A binder for this site had to cover a largely hydrophobic stretch of helix while accommodating the charged side chains along its edges. The target was an HTH crp-type domain-containing protein, and the partner a helical minibinder of 65 residues. All structures were computed, and every verdict on binding was a prediction from the modeled interface rather than a measurement.

Target sequence: MIKEKIKATYPDQFEEELLNEIDELGSLIEFKANDVMIDLNQFIKGMPILLSGAIKIMREDFDEGELLLYFLEKGDTCAMTMSCCLGDKQSKIRAVAETDGELVMIPVVKMDEWLARYASWRRFIFDSYHNRLDEMLVAIDNLAFNNMNERLKKYLLDVASINKGKVVMKTHQEIAYELNTSRVVISRLLKALEKEGFLQLNRNEITIHS

Starting binder: MDEEYKRFIEVAKEAAEKIKDKDPEVGKELEDLLKDMENAGDDYQKFGRYAMKVLEILEIIVAKQ

Folding the sequences together gives this model.
């Protein structure tokens, strides 16, 4: 059952022997939008393989709260989950479902073993690590310019993409919280982006034109 | 060394260079980890663990803004 869901979601990704181990050791989990999948300071014993949906990864910011780092989607994995479990550390992230979805939870110790044993596993993990590295490089470039405008643009595009459309159903206050800034700053930037033609502001929604 | 591992190291070096201008101590820590990754060769478990540490450091830097 788990084996067939993995094969349907990740065709030709994993070696047969690895699929058998995933089927034996994995646990199928359904989640709903806004479910907290990992809370801060939890000890993590498993790592997810996403079958559907999206999970947002939030990290504690020392100023006032949490900062959205990225969204996990099908084909991604969370290196921080492995780091926390292998180091017996509490989680430094909160993972919250952005959408409904399903995942297979895998014991973390097995996943480290599989790096040695399976080329298909190494490809899966390092493709995910590389995607995250690319996102961190973009974030570092934005830090060098201290440009909230570019952070807002990326956020809006990411959220719209997750919904397979061009509409963002977030309030200005929700956006401000996730970007760790004030509602006033977000409202001002959104108006500027509307004047540029990047988006259109409507009641309770934002439509992206790009 | 695997092509994907070489690519990871090259992109991570770009990140380390950008960080070194603003935080030389963290930049050096990243450079040391990248050297350890190069020396890990085909030890995929060691390579993976160093890669996780690199990503963790980068995430912390981004989060501290």
């Amino acid at each position: 059952m788990i084996k067939e869901k993995i094969k349907a979601t990740y065709p030709d990704q994993f070696e047969e022997e690895l699929l058998n181990e995933i089927d034996e050791l994995g646990s199928l989990i359904e989640f709903k939008a806004n479910d907290v999948m990992i809370d801060l300071n939890q000890f993590i014993k498993g790592m997810p393989i996403l079958l559907s949906g999206a999970i947002k990864i939030m990290r504690e910011d020392f100023d006032e709260g949490e900062l959205l780092l990225y969204f996990l989607e099908k084909g991604d994995t969370c290196a921080m989950t492995m780091s926390c479990c292998l180091g017996d550390k509490q989680s430094k992230i909160r993972a919250v479902a952005e959408t409904d979805g399903e995942l297979v939870m895998i014991p973390v110790v097995k996943m480290d073993e599989w790096l040695a044993r399976y080329a298909s596993w190494r490809r899966f993990i390092f493709d995910s690590y590389h995607n995250r590295l690319d996102e961190m490089l973009v974030a570092i470039d934005n830090l060098a310019f201290n440009n909230m405008n570019e952070r807002l643009k990326k956020y809006l595009l990411d959220v719209a993409s997750i919904n397979k459309g061009k509409v963002v159903m977030k309030t200005h206050q929700e956006i401000a919280y996730e970007l760790n800034t004030s509602r006033v700053v977000i409202s001002r930037l959104l108006k500027a982006l509307e004047k540029e033609g990047f988006l259109q502001l409507n009641r309770n929604e934002i439509t992206i034109h790009s | 060394m695997d092509e994907e591992y070489k690519r990871f190291i090259e992109v991570a070096k770009e990140a380390a260079e950008k960080i070194k201008d603003k935080d030389p101590e963290v930049g050096k820590e990243l450079e040391d980890l990248l050297k350890d990754m190069e020396n890990a060769g085909d030890d995929y478990q060691k390579f993976g663990r160093y890669a996780m540490k690199v990503l963790e450091i980068l995430e912390i830097i981004v989060a501290k803004q």

Binder helices 1 and 3 lay against the target helix bearing Phe126, Tyr129, Leu133, Met136 and Ile140. Each trial altered the current lead, initially the starting binder, and only improvements were carried forward. Throughout, substituted residues belong to the binder and the residues they touch to the target.

The first trial was p.Val11Ala + p.Ala15Ile + p.Val62Leu. In helix 1, Val11 had rested on Leu133 and Ala15 had grazed Leu137 and Ile140; in helix 3, Val62 had met Met136 and Ala139. The predicted effect on affinity was detrimental. Ala11 kept its partner, Leu62 exchanged Ala139 for Ile140, and Ile15 pressed on Leu133, Leu137 and Ile140. Binder Ala12 and Lys18 lost some packing, so the bulkier isoleucine may have wedged the helices apart.

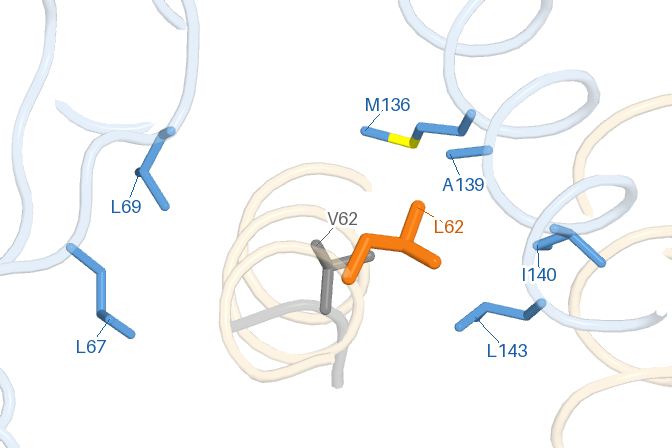
p.Val62Leu near target Met136, Ala139 and Ile140, with the old side chain gray, the new one orange and target residues blue. These views use one predicted model apiece and draw its polar contacts as dashes; some don't hold up in repeat predictions, and the text doesn't count them.

Trial 2 introduced p.Tyr5Gln + p.Asp21Ser + p.Lys22Leu into helix 1. Tyr5 had touched Phe126, Asp21 had lacked a steady partner, and Lys22 had brushed Ala144. Judged against the current lead, the variant's predicted hold was firmer. Gln5 retained Phe126, Ser21 skimmed Asn147 and Arg151, and Leu22 settled on Leu143 and Asn147. Leucine plausibly extended the hydrophobic seam, although its share was not isolated. This variant became the current lead.

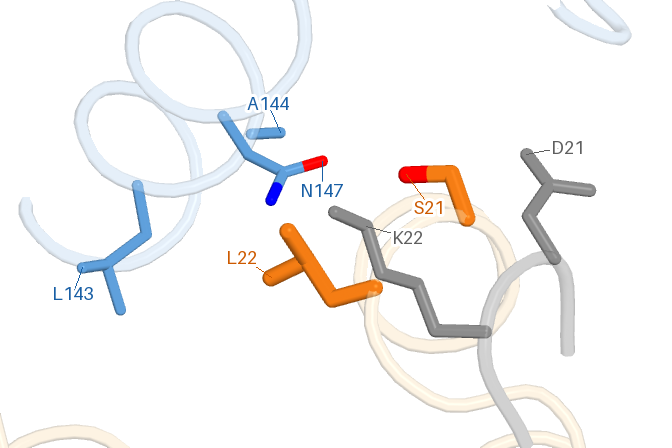
p.Lys22Leu and p.Asp21Ser beside target Leu143, Ala144 and Asn147.

Trial 3 was p.Glu4Asp + p.Ile19Pro. Glu4 had lain on Phe126, near the like-charged Asp127, and Ile19 on Ile140. From what the model said, the pair likely diminished binding. Asp4 made a backbone hydrogen bond with His130 and Pro19 touched Ile140 and Leu143, but binder Gln5 left Phe126. Proline lacks an amide hydrogen and may have distorted helix 1.

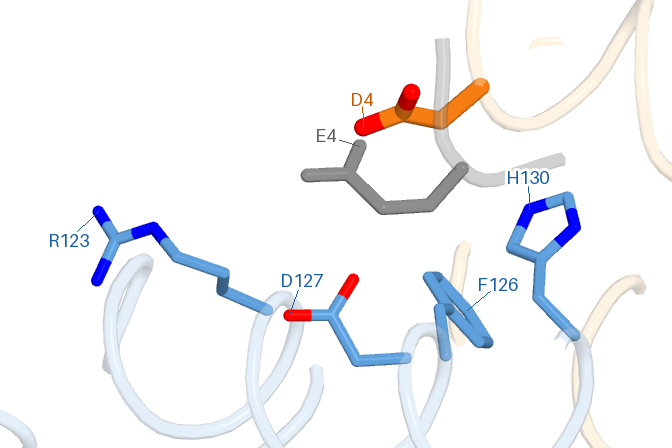
p.Glu4Asp near target Phe126, Asp127 and His130.

Trial 4 combined p.Ala15Val + p.Gln45Tyr + p.Leu55Trp. Ala15 had sat at the edge of Leu137 and Ile140, Gln45 had hydrogen-bonded to Asp112, and Leu55 had nestled among Ala79, Tyr129 and Leu133. Introduced into this binder, the set was a severe predicted setback. The model could not place the variant reliably, so its contacts were unknown. Crowding by three larger side chains was one possible cause.

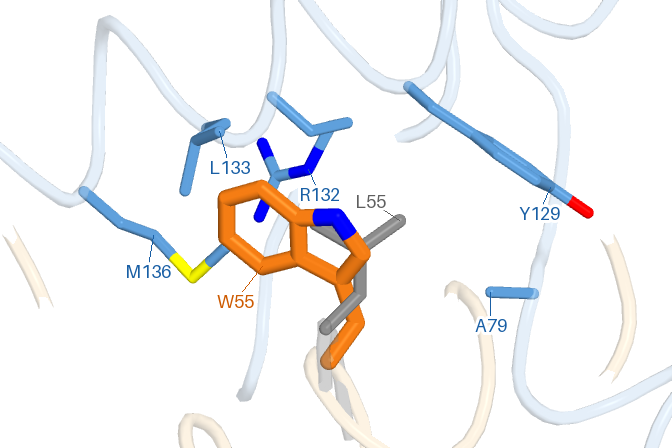
p.Leu55Trp, laid onto the earlier design's pose, among target Ala79, Tyr129 and Leu133.

In trial 5 came p.Lys18Asn + p.Glu59Trp + p.Val62Trp. Lys18 and Glu59 had formed salt bridges with Asp141 and Arg132, respectively, while Val62 had covered Met136, Ala139 and Ile140. The variant behaved in the model as a badly compromised binder. Asn18 hydrogen-bonded to Asp141, Trp59 spread over Leu69, Tyr70, Arg132 and Met136, and Trp62 kept only Ala139. Aromatic bulk apparently could not repay the lost ion pairs and close packing.

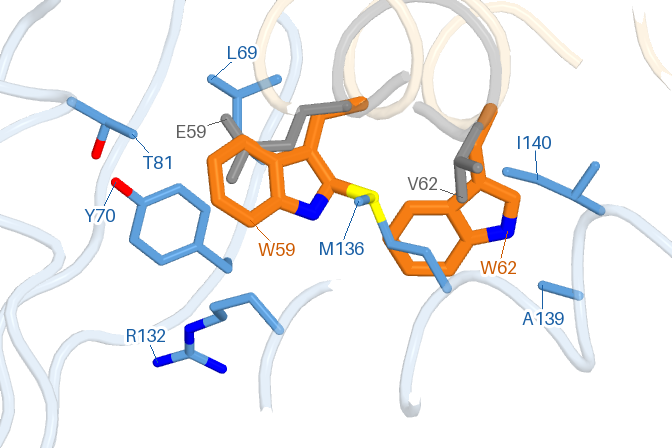
p.Glu59Trp and p.Val62Trp near target Tyr70, Arg132, Met136 and Ala139.

Trial 6 was p.Ala12Ser + p.Ala15Ile + p.Leu55Ser. Ala12 had only grazed Leu133, as Ala15 had Leu137 and Ile140, whereas Leu55 had been seated against Ala79, Tyr129 and Leu133. The predicted outcome for engagement of the target was a large loss. Ser12 remained marginal, Ile15 met Leu137, and Ser55 scarcely reached Ala79 and Tyr129. A small polar residue probably left this hydrophobic hollow unfilled, though isoleucine may have added to the cost.

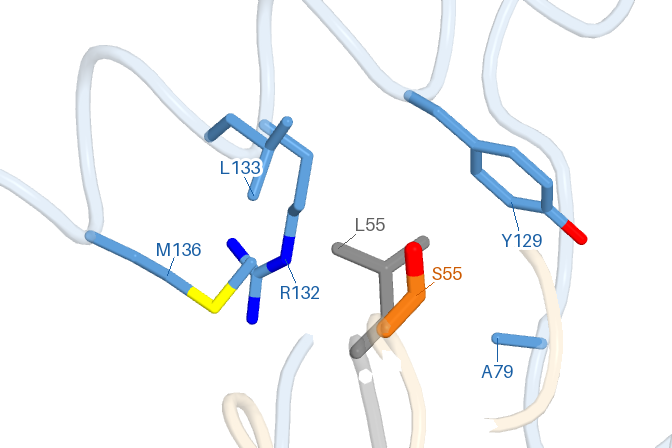
p.Leu55Ser facing target Ala79, Tyr129 and Leu133.

Trial 7 brought p.Glu14Val + p.Gln45Arg + p.Leu55Tyr. Glu14 had touched Leu137, Gln45 had bonded to the side chain and backbone of Asp112, and Leu55 had occupied the hollow beside Tyr129. The expected effect on affinity was strongly detrimental. Val14 kept Leu137, and Arg45 touched Asp112 without those hydrogen bonds. Tyr55 added Arg132, Met136 and a hydrogen bond to the Tyr129 backbone, but binder Ala51 lost Tyr129. The lost bonds or an overfilled hollow could have been responsible.

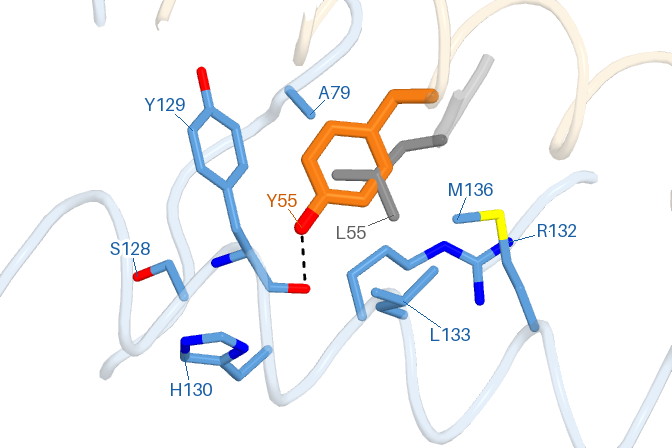
p.Leu55Tyr among target Ala79, Tyr129, Arg132 and Met136.

Trial 8 paired p.Val11Ala + p.Val62Leu, at valines that had contacted Leu133 and the Met136, Ala139 and Ile140 patch, respectively. Against the current lead, the modeled hold was neither firmer nor looser. Both replacements kept those partners. This pointed to p.Ala15Ile as the liability in the first trial, although the background had since changed.

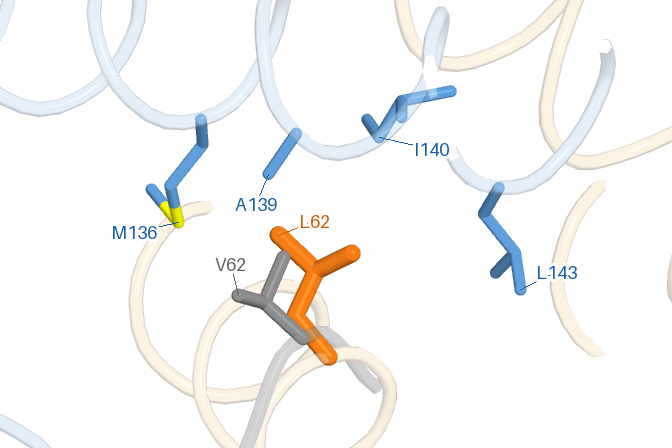
p.Val62Leu against target Met136, Ala139 and Ile140.

Trial 9 was p.Arg7Gln + p.Ala15Lys. Arg7 had leaned on His130, and Ala15 had lightly touched Leu137 and Ile140. According to the model, the pair likely diminished binding sharply. Gln7 kept His130, and Lys15 packed on Leu137 and formed a salt bridge with Asp141. However, binder Glu14, Ile19 and Leu22 each lost a contact, suggesting that a long side chain at position 15 displaced its neighbors.

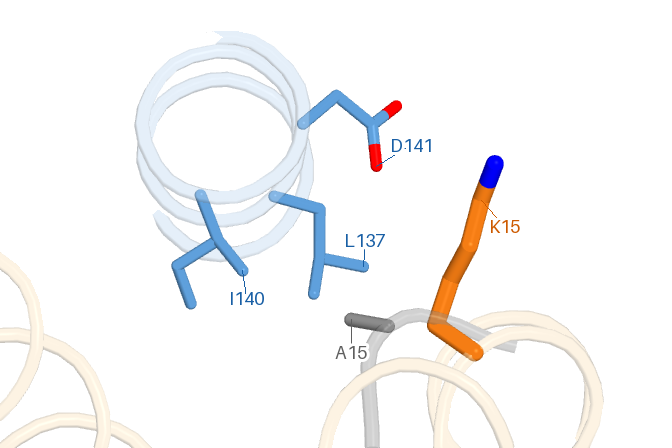
p.Ala15Lys beside target Leu137, Ile140 and Asp141.

Trial 10 comprised p.Glu4Asp + p.Phe47Trp + p.Ile61Thr. Glu4 and Phe47 had both contacted Phe126, while Ile61 had brushed Leu143. In this binder, the set was predicted to be neutral. Asp4 left Phe126 but stayed near Asp127, Trp47 preserved the aromatic contact, and Thr61 had no steady partner. The tolerance of aspartate here made proline the likelier cause of the loss in trial 3.

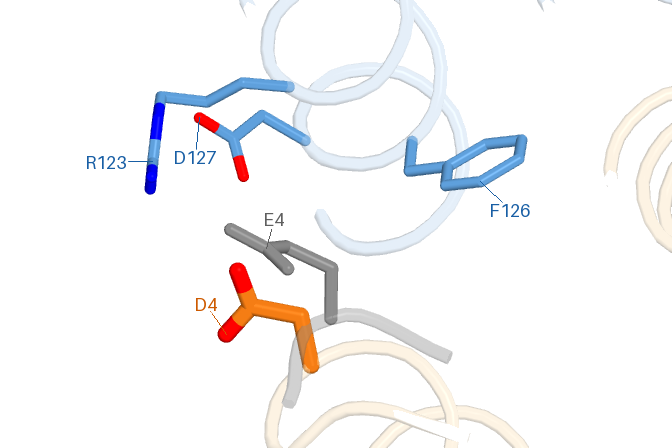
p.Glu4Asp near target Arg123, Phe126 and Asp127.

Trial 11 applied p.Phe47Tyr + p.Gly48Arg + p.Val62Ile to helix 3. Phe47 had rested on Phe126, Gly48 had skimmed Phe126 and Tyr129, and Val62 had covered the Met136 patch. The modeled variant behaved as a binder equivalent to the current lead. Tyr47 kept Phe126, Ile62 added Leu143, and Arg48 reached Met111, Leu115 and Tyr129 and paired with Asp112. Binder Gln45 lost its bond to the Asp112 backbone, so gains and losses perhaps canceled.

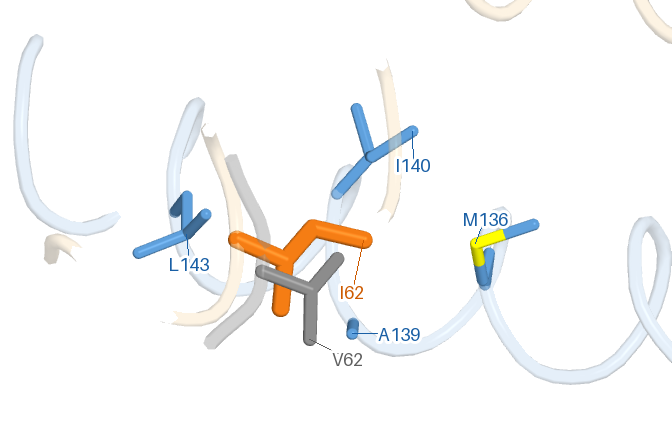
p.Val62Ile against target Met136, Ala139, Ile140 and Leu143.

Trial 12 was p.Gly27Ser + p.Val62Leu. Gly27, in helix 2, had made no steady contact; Val62 had touched Met136, Ala139 and Ile140. The computed outcome for engagement was no change. Ser27 likewise had no partner, and Leu62 covered the same patch, which seemed to accept either aliphatic side chain.

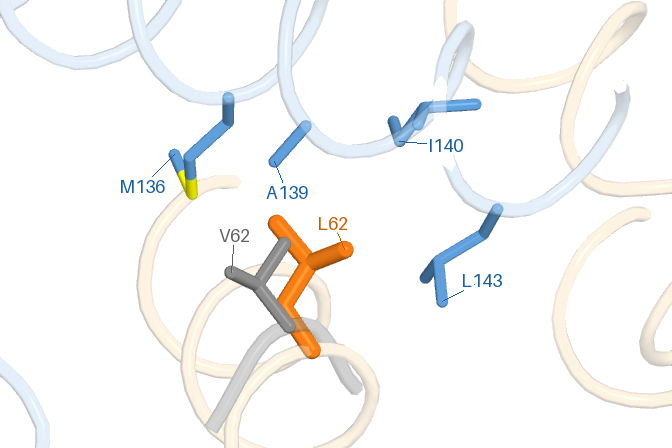
p.Val62Leu beside target Met136, Ala139 and Ile140.

Trial 13 joined p.Arg7Thr + p.Glu14Gln + p.Val62Leu. Arg7 had contacted His130, Glu14 had touched Leu137 near the like-charged Asp141, and Val62 had lain on the Met136 patch. No effect on affinity was expected from the model. All three kept their packing partners, and removing the acid near Asp141 brought no evident reward. That arginine proved dispensable also cast suspicion on Lys15 in trial 9.

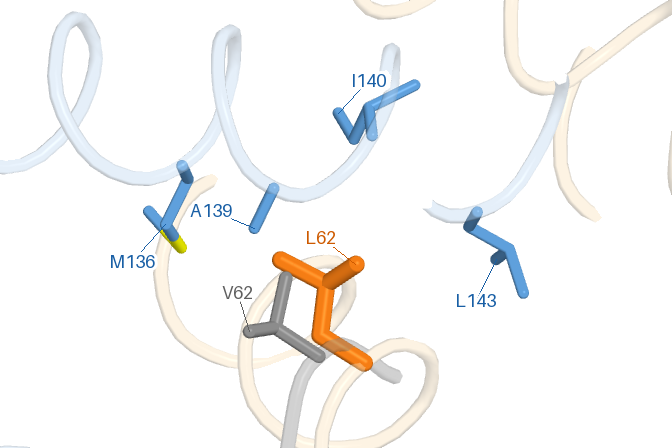
p.Val62Leu near target Met136, Ile140 and Leu143.

Trial 14 was p.Gln5Asp + p.Arg49Leu. Gln5 had rested on Phe126, and Arg49 had touched Leu86 and formed a salt bridge with Asp112. Relative to the current lead, the predicted hold was about as firm. Asp5 only grazed Phe126, and Leu49 lost steady contact altogether. These interactions may have been worth little, as solvent-exposed ion pairs often are.

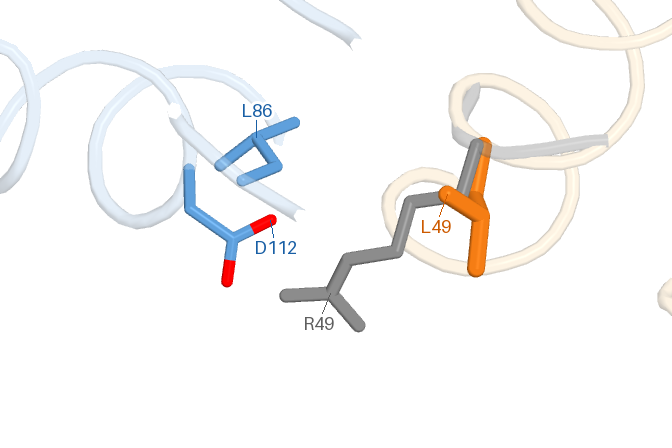
p.Arg49Leu near target Leu86 and Asp112.

Trial 15 made p.Lys18Phe + p.Tyr44Asp. Lys18 had lain across Ile140 and paired with Asp141, while Tyr44 had packed against Leu115 and Arg122. The model indicated that the pair likely diminished binding greatly. Phe18 touched Ile140, Leu143 and Ala144 but could not pair with Asp141. Asp44 gained a salt bridge to Arg122 and gave up Leu115. Either the lost charge pairing or the lost aromatic cover might have dominated.

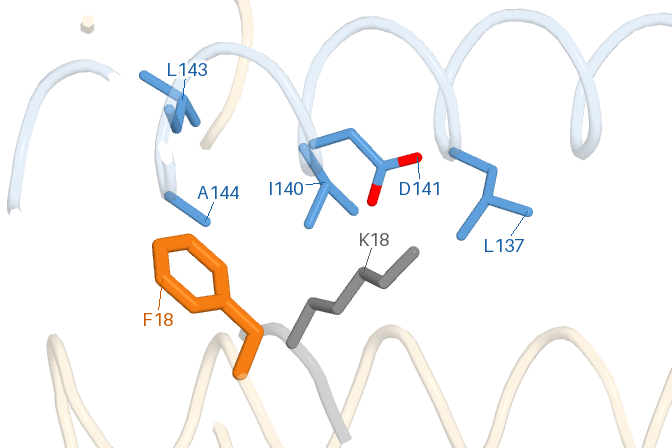
p.Lys18Phe near target Ile140, Asp141, Leu143 and Ala144.

Trial 16 was p.Phe8Leu + p.Glu14Arg. Phe8 had packed against Tyr129 and Leu133, and Glu14 against Leu137, close to Asp141. Introduced together, they were a neutral change for predicted binding. Leu8 kept both partners and added Phe126 and His130, so hydrophobic character seemed sufficient without a ring. Arg14 hardly reached Leu137 and formed no salt bridge.

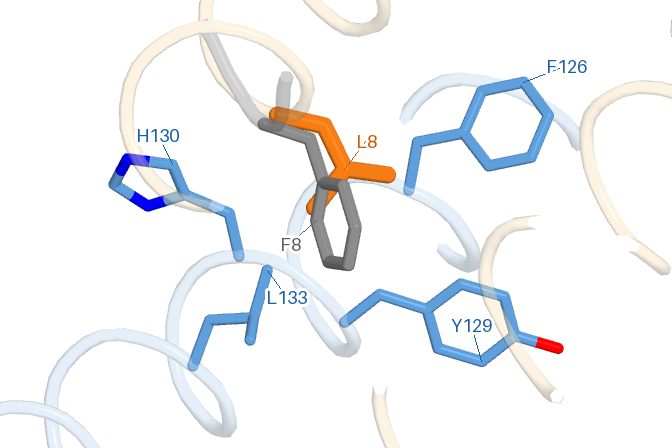
p.Phe8Leu among target Phe126, Tyr129, His130 and Leu133.

Trial 17 introduced p.Arg7Lys + p.Val11Ala, where Arg7 had touched His130 and Val11 had touched Leu133. The variant behaved in the model as an improved binder. Both residues kept their partners, while binder Glu4 gained Arg123 and binder Leu55 gained Arg132. Smaller side chains may have let the helices settle closer, but Ala11 had brought no gain in trial 8, and the contacts did not clearly explain the benefit. This variant became the current lead.

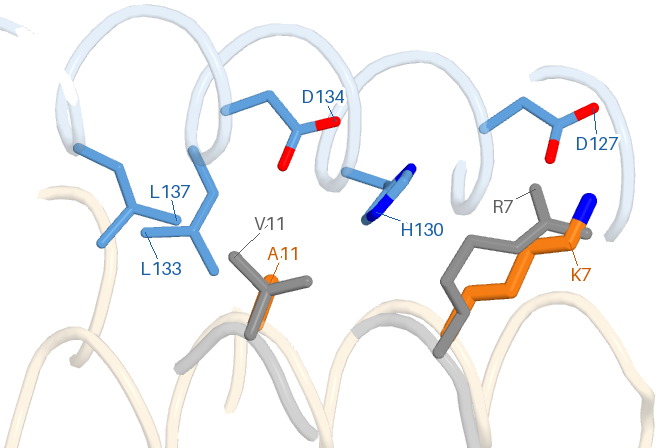
p.Val11Ala and p.Arg7Lys near target His130 and Leu133.

Trial 18 was p.Glu4Asp + p.Leu55His. Glu4 had contacted Arg123 and Phe126, and Leu55 had met Ala79, Tyr129, Arg132 and Leu133. The predicted outcome for engagement was a loss. Asp4 relinquished Phe126. His55 hydrogen-bonded to the Tyr129 backbone and reached Met136 but abandoned Ala79 and Leu133. Since Asp4 had been tolerated before, the polar ring was the likelier cause.

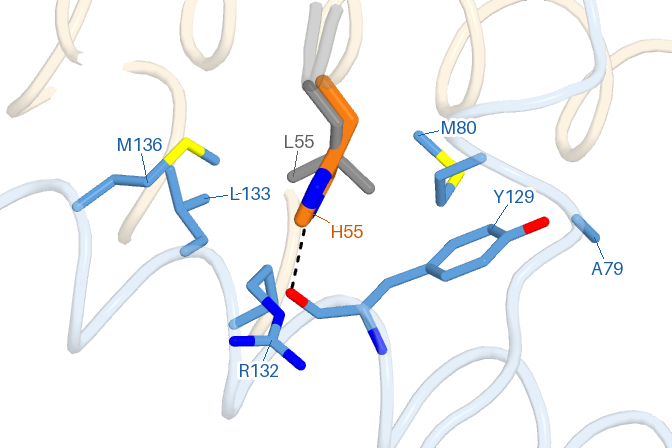
p.Leu55His among target Ala79, Tyr129, Leu133 and Met136.

The best design was that of trial 17, carrying p.Tyr5Gln + p.Arg7Lys + p.Val11Ala + p.Asp21Ser + p.Lys22Leu. Its interface was modeled with confidence, and its predicted binding was far better than that of the starting binder.

Final binder: MDEEQKKFIEAAKEAAEKIKSLDPEVGKELEDLLKDMENAGDDYQKFGRYAMKVLEILEIIVAKQ

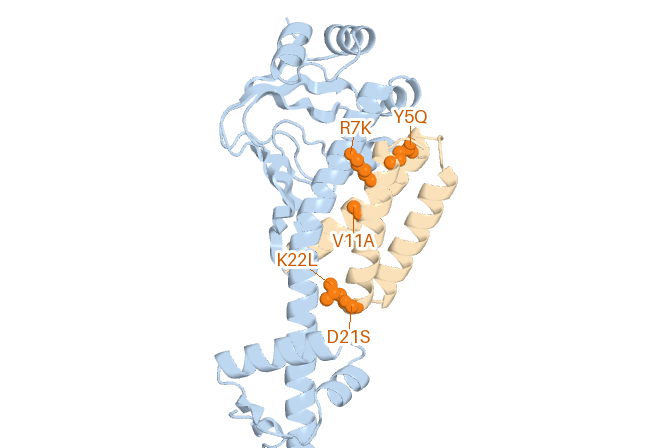
The final complex, with the target pale blue, the binder pale orange and side chains differing from the start as orange spheres.

The predictions favored a continuous, closely fitted hydrophobic seam. At its center they preferred binder Leu55 against target Ala79, Tyr129 and Leu133, and alanine at binder position 15; every variant replacing either fared worse, though always alongside other substitutions. Binder position 8 accepted phenylalanine or leucine, position 47 any aromatic tried, and position 62 valine, leucine or isoleucine. Lys7, Ala11 and Leu22 came with the predicted gains, without individual credit.

Around the seam, the predictions favored keeping binder Lys18 on target Asp141, binder Glu59 on target Arg132, binder Gln45 on target Asp112, and binder Tyr44 on target Leu115 and Arg122, again on evidence from combined substitutions. They argued against proline at binder position 19, tryptophan at 59 and 62, and new hydrogen bonds or salt bridges bought at the expense of hydrophobic fit.